The target is an RNA polymerase sigma-70 region 2 domain-containing protein from Clostridiaceae bacterium.

Target sequence: MNDYERELIKSARNGNVAAYEELIKPHQSRIYSFMFSKCGNEFEASQLTQEVFVKVFESLVSKRVSSSLICYIYRCANEISQQTGCISKEKVLIANM

Starting minibinder: SKELEKDVELLQKMIKTAKTQTGLQYIVILLRKAIVKQLLIEPSEEMEKIIEDFKKTKEKVEKVKTKEDVEEAAKELAEIIERLLKVVRESNN

Modelled complex:
Amino acid sequence: MNDYERELIKSARNGNVAAYEELIKPHQSRIYSFMFSKCGNEFEASQLTQEVFVKVFESLVSKRVSSSLICYIYRCANEISQQTGCISKEKVLIANM
Amino acid sequence: SKELEKDVELLQKMIKTAKTQTGLQYIVILLRKAIVKQLLIEPSEEMEKIIEDFKKTKEKVEKVKTKEDVEEAAKELAEIIERLLKVVRESNN
Repeated sequence: MNDYERELIKSARNGNVAAYEELIKPHQSRIYSFMFSKCGNEFEASQLTQEVFVKVFESLVSKRVSSSLICYIYRCANEISQQTGCISKEKVLIANM
Repeated sequence: SKELEKDVELLQKMIKTAKTQTGLQYIVILLRKAIVKQLLIEPSEEMEKIIEDFKKTKEKVEKVKTKEDVEEAAKELAEIIERLLKVVRESNN
């Protein structure tokens, strides 16, 4: 991990959204592909991917991520894919309300 | 609760740094969680108005295309966050 990534992590932990986006950018397509392989639906894969990165951000700002951010991202992805699988549009609408 | 108050204060700080649709979407999801938490603590007419405005602004975030769109939506989210913070603080007293 280089000094730039270290500063991005520090800034994101303090709630900087732009820093967080830059930090997770290399992982977005891989997490999307993982979710798509689980549900086979573009809309649901997009929603599950977003759920992963929101959970990661929430955990990061609450100081619950103490070690490898990358390992935590993939742990969250695995957990979310197992709990929900493919989710109905009704469940998505309720969760977004 | 005091924990929720801190969460909403953090959202108020975070919205100032959101520069893209994706960043705004993160704020929208986190704000929804805070709104639901406060609604479960103390429902009110102001909370109903906050929810209505949140739904409209959420739709606007989904349609963001330009830097100007981002700035407009961010301003609306900041206003909703501020209103929610006031409600949360009053509820804590």

Every structure and binding effect described here is a computer prediction, not a measurement.

What happens with arginine in place of Lys13, glutamate in place of Gln25 and histidine in place of Lys55? The originals, on binder helices 1, 2 and 3, respectively graze target Asn14, graze Gln50 and rest against Met97. The step is predicted to be tolerated, leaving the baseline, the best design so far, unchanged. His55 adds a hydrogen bond to the target's Met97 backbone, without evident benefit.

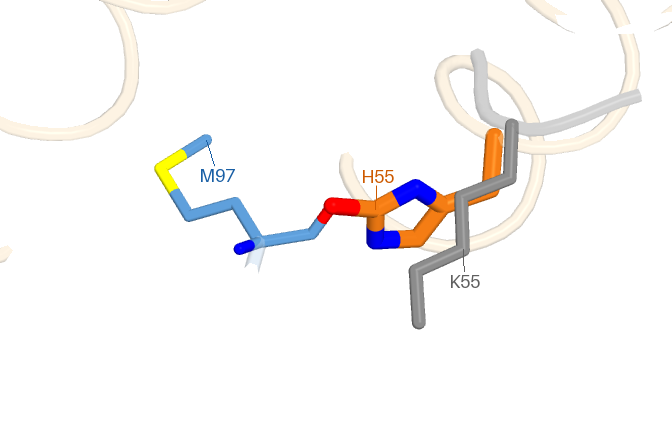
Histidine in place of Lys55 beside target Met97, with the old side chain gray, the new one orange and target residues blue. These views use one predicted model apiece and draw its polar contacts as dashes; only those that persist from model to model count as bonds in the text.

How does alanine fare in place of Val36, a helix 2 residue that brushes target Met97? It is strongly favored by the calculation and enters the baseline. Ala36 lightly touches target Glu90, Leu93, Ile94 and Met97. Its smaller, helix-friendly side chain probably lets the two helices settle closer.

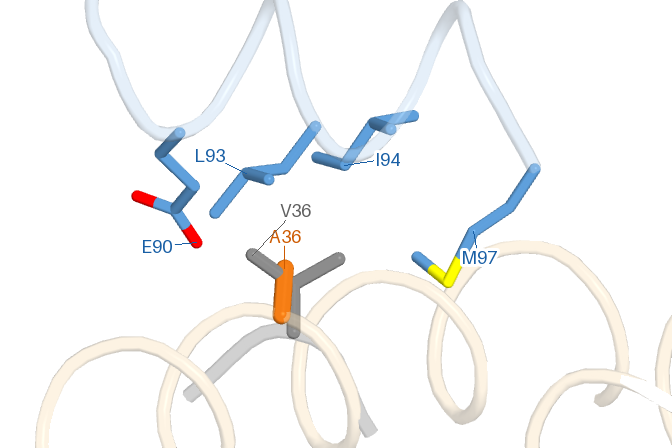
Alanine in place of Val36, with target Glu90, Leu93, Ile94 and Met97.

What about tyrosine in place of Leu30, which lies on helix 2 against target Val54 and Glu58? The predicted effect is strongly negative. No reliable bound arrangement emerges, so there are no contacts to explain why.

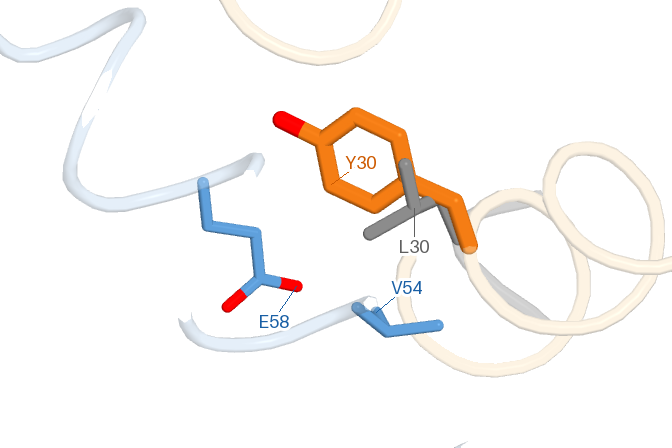
Tyrosine in place of Leu30, with target Val54 and Glu58.

And tryptophan in place of Tyr26, whose ring reaches from helix 2 to target Tyr20, Phe53 and Val54? This design is predicted to bind more tightly and becomes the baseline. Trp26 keeps those partners and adds target Val17, Glu21 and Ile24, suggesting that its broader ring covers more of this largely hydrophobic patch.

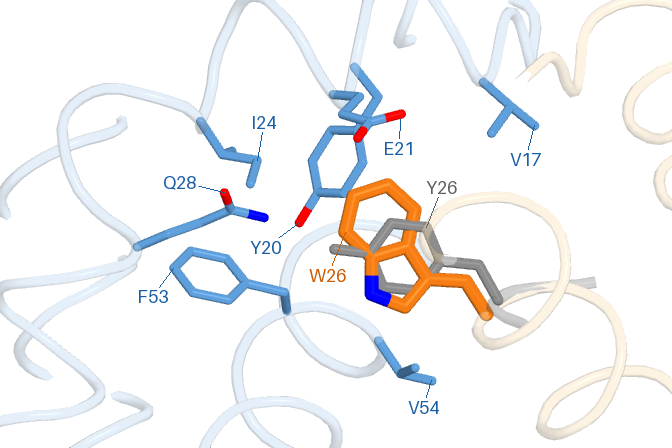
Tryptophan in place of Tyr26, with target Val17, Tyr20, Glu21, Ile24, Phe53 and Val54.

What follows from histidine in place of Thr17, leucine in place of Trp26 and alanine in place of Arg32? Thr17, on helix 1, hydrogen-bonds to the backbone of target Val17 and Ala18. On helix 2, Trp26 covers its patch and Arg32 leans on target Ile94 and Met97. The combination is computed to be unfavorable. His17 loses both bonds, Leu26 reaches only target Tyr20, Val54 and Phe57, and Ala32 hardly touches its partners. Any of these could contribute.

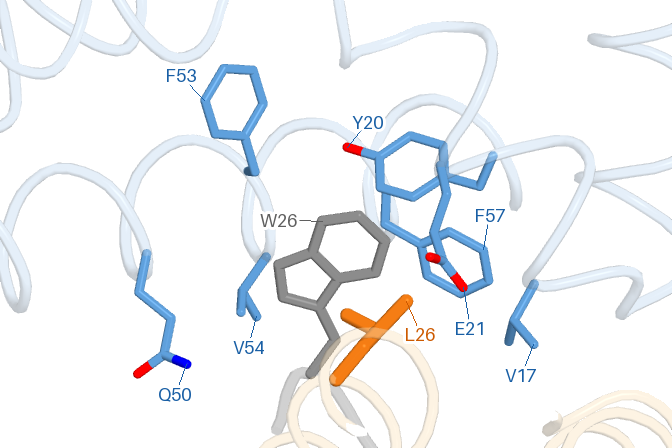
Leucine in place of Trp26, with target Tyr20, Phe53, Val54 and Phe57.

How about glutamine in place of Leu10, valine in place of Leu30, threonine in place of Ala36 and arginine in place of Lys55? Leu10, on helix 1, meets target Val61, while the others meet Val54 and Glu58, Leu93, and Met97, respectively. The step is predicted to be very damaging. Gln10 sets a polar group against target Val61, Val30 loses Val54, and Thr36 loses Leu93. Poorer hydrophobic packing is a plausible shared cause.

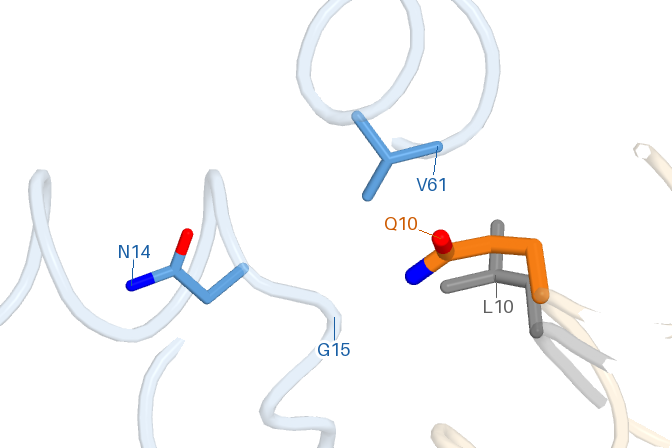
Glutamine in place of Leu10, with target Asn14, Gly15 and Val61.

What does histidine do in place of Lys37, which extends from helix 2 to target Glu90? The calculation strongly disfavors it. His37 makes no lasting target contact. Shorter and mostly uncharged, it is probably a poorer partner for the glutamate.

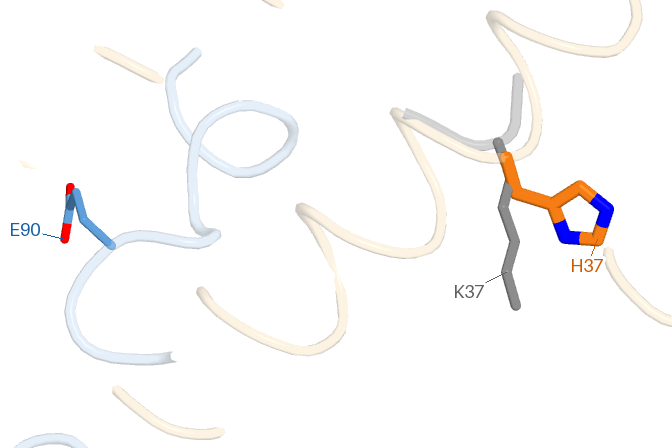
Histidine in place of Lys37, with target Glu90.

What comes of aspartate in place of Thr17, valine in place of Ile35, arginine in place of Lys37 and isoleucine in place of Leu39? Thr17 bonds to the target backbone, and the other three, on helix 2, touch target Met97, Glu90 and Leu93, respectively. The predicted effect is sharply negative. The model finds no convincing complex, so the cause remains open.

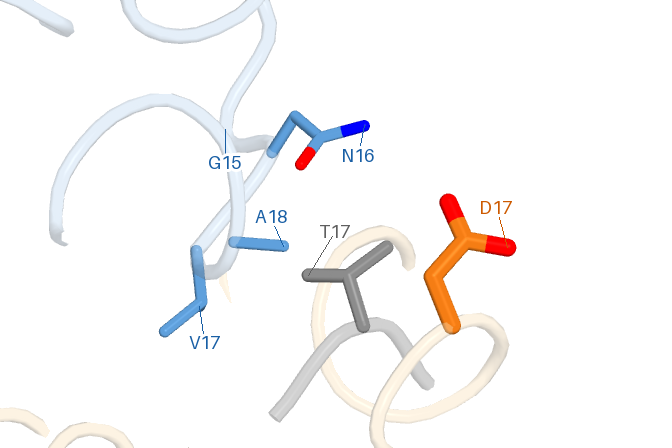
Aspartate in place of Thr17, with target Gly15, Asn16, Val17 and Ala18.

What if the binder has tyrosine in place of Lys19, alanine in place of Lys37 and arginine in place of Lys55? Lys19, in a loop, skims target Ala18, while Lys37 meets Glu90 and Lys55 meets Met97. This design is predicted to bind more weakly. Tyr19 settles against target Ala18, but Ala37 and Arg55 lose their partners, which may outweigh that gain.

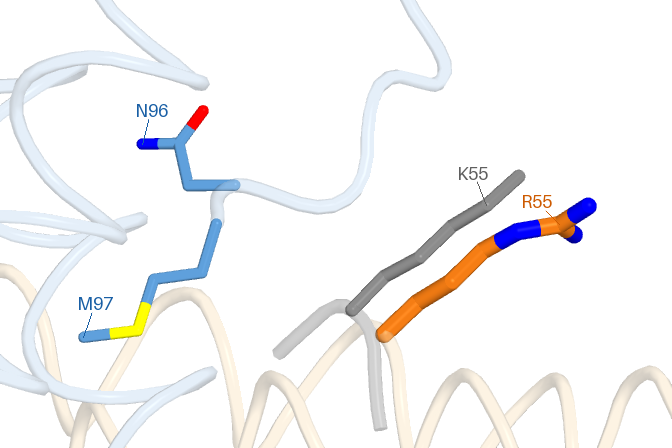
Arginine in place of Lys55, with target Asn96 and Met97.

How do alanine in place of Met14, valine in place of Lys19 and serine in place of Ala36 perform? Met14, on helix 1, nestles against target Gly15, Val17 and Phe57, Lys19 skims Ala18, and Ala36 touches Leu93. Together they are computed to be highly unfavorable. Ala14 no longer reaches target Phe57, and polar Ser36 shifts to Ile94. Lost hydrophobic contact may be responsible, though no replacement is isolated.

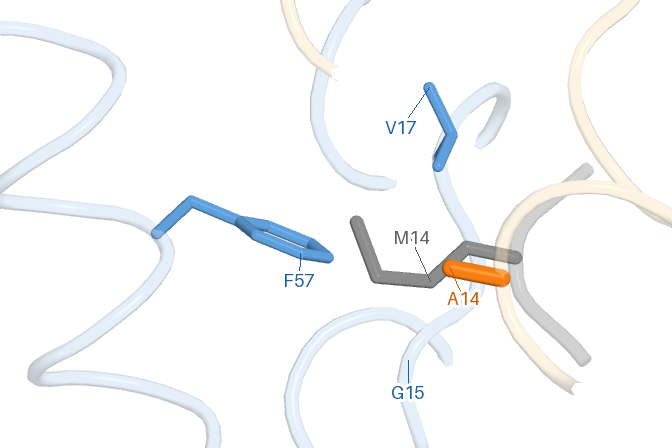
Alanine in place of Met14, with target Gly15, Val17 and Phe57.

What is the effect of lysine in place of Arg32, beside target Ile94 and Met97? It is predicted to be tolerated, and the baseline stays. Lys32 keeps both contacts and hydrogen-bonds to the target's Ile94 backbone. Either long, positive side chain appears to serve.

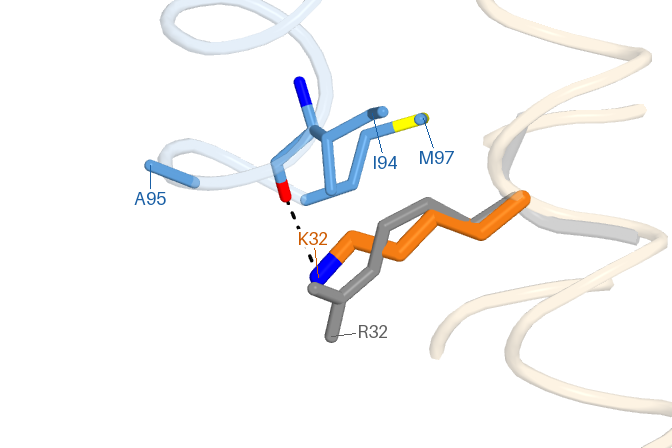
Lysine in place of Arg32, with target Ile94, Ala95 and Met97.

What about lysine in place of Asp7, alanine in place of Gly23 and valine in place of Ala34? Asp7 on helix 1 and Ala34 on helix 2 have no persistent target contact, while Gly23 on helix 2 grazes target Val17 and Glu21. The step is predicted to be advantageous, and all three join the baseline. Lys7 forms a salt bridge with target Glu58, Ala23 rests on Val17, and Val34 stays clear. Charge pairing and closer packing may both help.

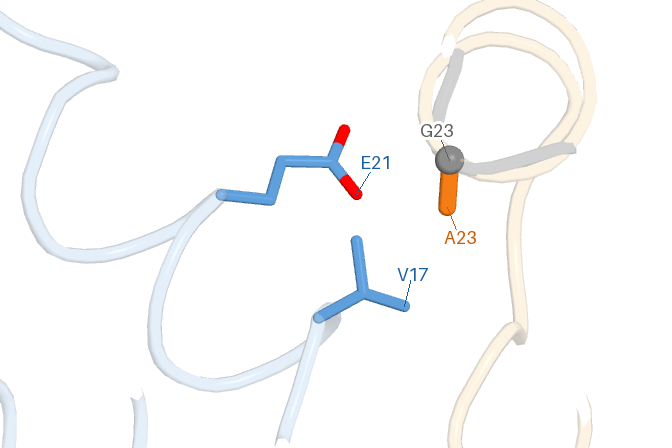
Alanine in place of Gly23, with target Val17 and Glu21.

Where do alanine in place of Leu11, lysine in place of Gln25, tyrosine in place of Trp26 and lysine in place of Arg32 lead? Leu11, on helix 1, has no stable target contact, while the others meet target Gln50, the Tyr20 patch, and Ile94 and Met97. Predicted binding hardly changes, so the baseline stands. Tyr26 gives up target Val17 and Glu21 but touches Gln50 and hydrogen-bonds to Gln28, perhaps compensating for its smaller ring.

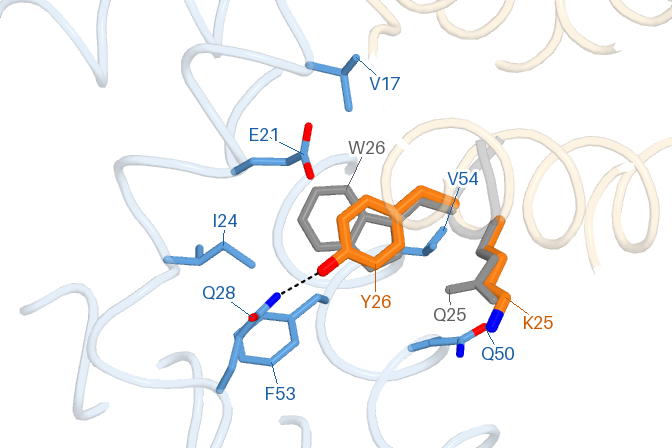
Tyrosine in place of Trp26 and lysine in place of Gln25, with target Ile24, Gln28, Gln50, Phe53 and Val54.

What happens with tryptophan in place of Leu10, phenylalanine in place of Leu30, arginine in place of Lys33 and tryptophan in place of Phe54? Leu10 touches target Phe57 and Val61. On helix 2, Leu30 touches target Glu58 and Lys33 forms a salt bridge with it, while Phe54 on helix 3 meets Met97. The step is heavily disfavored by the calculation. Trp10 leaves target Phe57 for Arg13, Asn14 and Gly15, and Trp54 shifts to Ile94. Phe30 and Arg33 actually gain partners, so the contacts do not clearly explain the result.

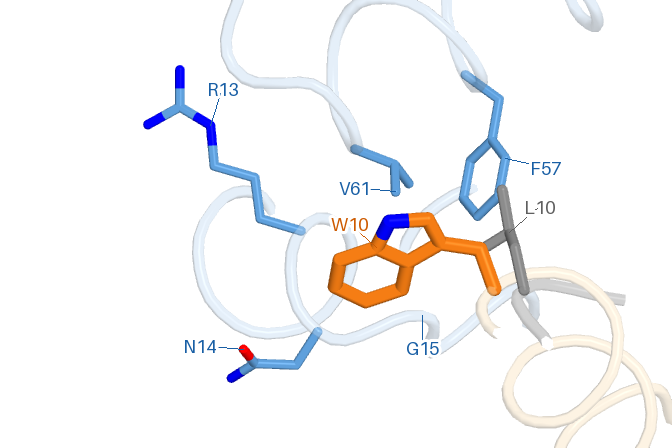
Tryptophan in place of Leu10, with target Arg13, Asn14, Gly15, Phe57 and Val61.

How about lysine in place of Gln25, Arg32 and Glu72, plus alanine in place of Thr57? Gln25 touches target Gln50 and Arg32 meets Ile94 and Met97, while Thr57 on helix 3 and Glu72 on helix 4 lack steady target contacts. The predicted effect is roughly neutral, and the baseline remains. All four positions keep their previous contacts or lack of them, which may be why.

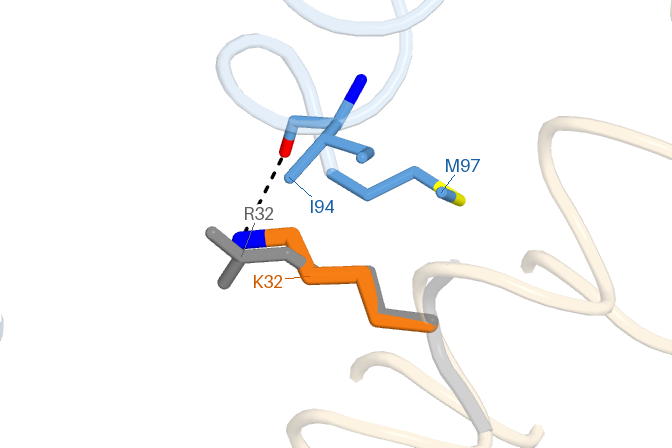
Lysine in place of Arg32, with target Ile94 and Met97.

What results from valine in place of Ile15, tyrosine in place of Leu30, lysine in place of Arg32 and leucine in place of Phe54? Ile15, on helix 1, has no regular target partner. Leu30 touches target Glu58, Arg32 meets Ile94 and Met97, and Phe54 meets Met97. The predicted effect is positive, and all four enter the baseline. Tyr30 lies against target Val54 and hydrogen-bonds to Glu58, Leu54 loses contact, and binder Lys37 gains a salt bridge with target Glu90. Tyr30 alone is strongly disfavored on an earlier baseline, so its effect seems to depend on its surroundings.

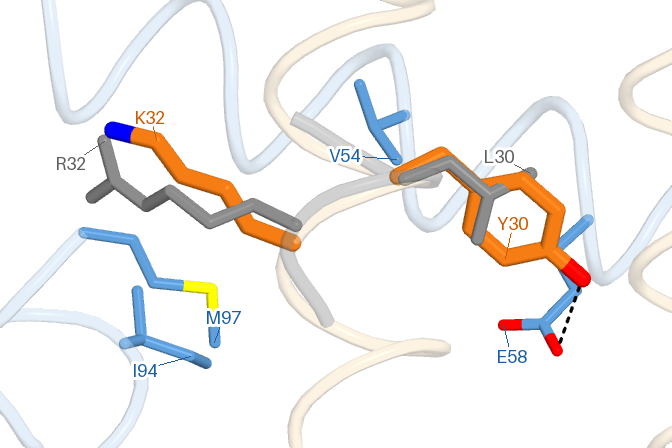
Lysine in place of Arg32 and tyrosine in place of Leu30, with target Val54, Glu58, Ile94 and Met97.

And asparagine in place of Leu10, which sits against target Phe57 and Val61? The replacement is computed to be unfavorable. Asn10 keeps only Val61, and binder Tyr30 loses its hydrogen bond to target Glu58. A short polar side chain probably suits this greasy spot less well.

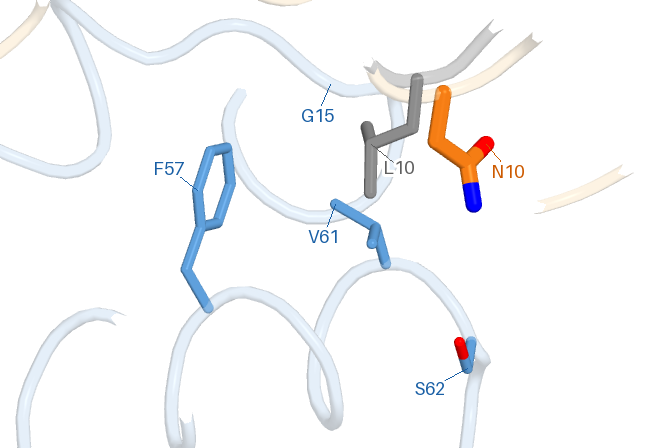
Asparagine in place of Leu10, with target Gly15, Phe57, Val61 and Ser62.

The best design overall, predicted to bind far more tightly than the start, carries Lys7, Val15, Ala23, Trp26, Tyr30, Lys32, Val34, Ala36 and Leu54.

Final sequence: SKELEKKVELLQKMVKTAKTQTALQWIVIYLKKVIAKQLLIEPSEEMEKIIEDLKKTKEKVEKVKTKEDVEEAAKELAEIIERLLKVVRESNN

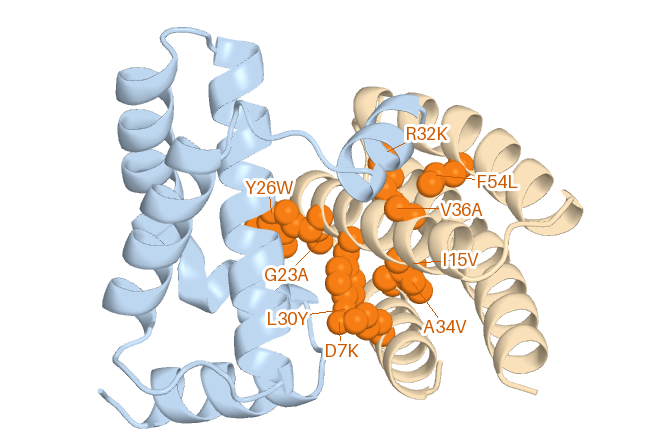
The final complex, with the target pale blue, the binder pale orange and side chains that differ from the start as orange spheres.

The predictions favor a binder that covers the target's hydrophobic face with a large aromatic residue at 26, against target Tyr20, Phe53 and Val54, and nonpolar Leu10 and Met14 against Phe57. Along the target's C-terminal end, they favor a small alanine at binder position 36 and lysine at 37 facing target Glu90, and accept lysine or arginine at 32. The binder's Thr17 bond to the target backbone, and its Lys7 and Tyr30 pairings with target Glu58, also feature in the best design, though their separate benefits are unproven.

The predictions argue against a short polar residue at binder position 10, valine at 36 and histidine at 37. Less certainly, they discourage shrinking Met14 or replacing Thr17, and tyrosine at 30 is favored only in combination with other replacements.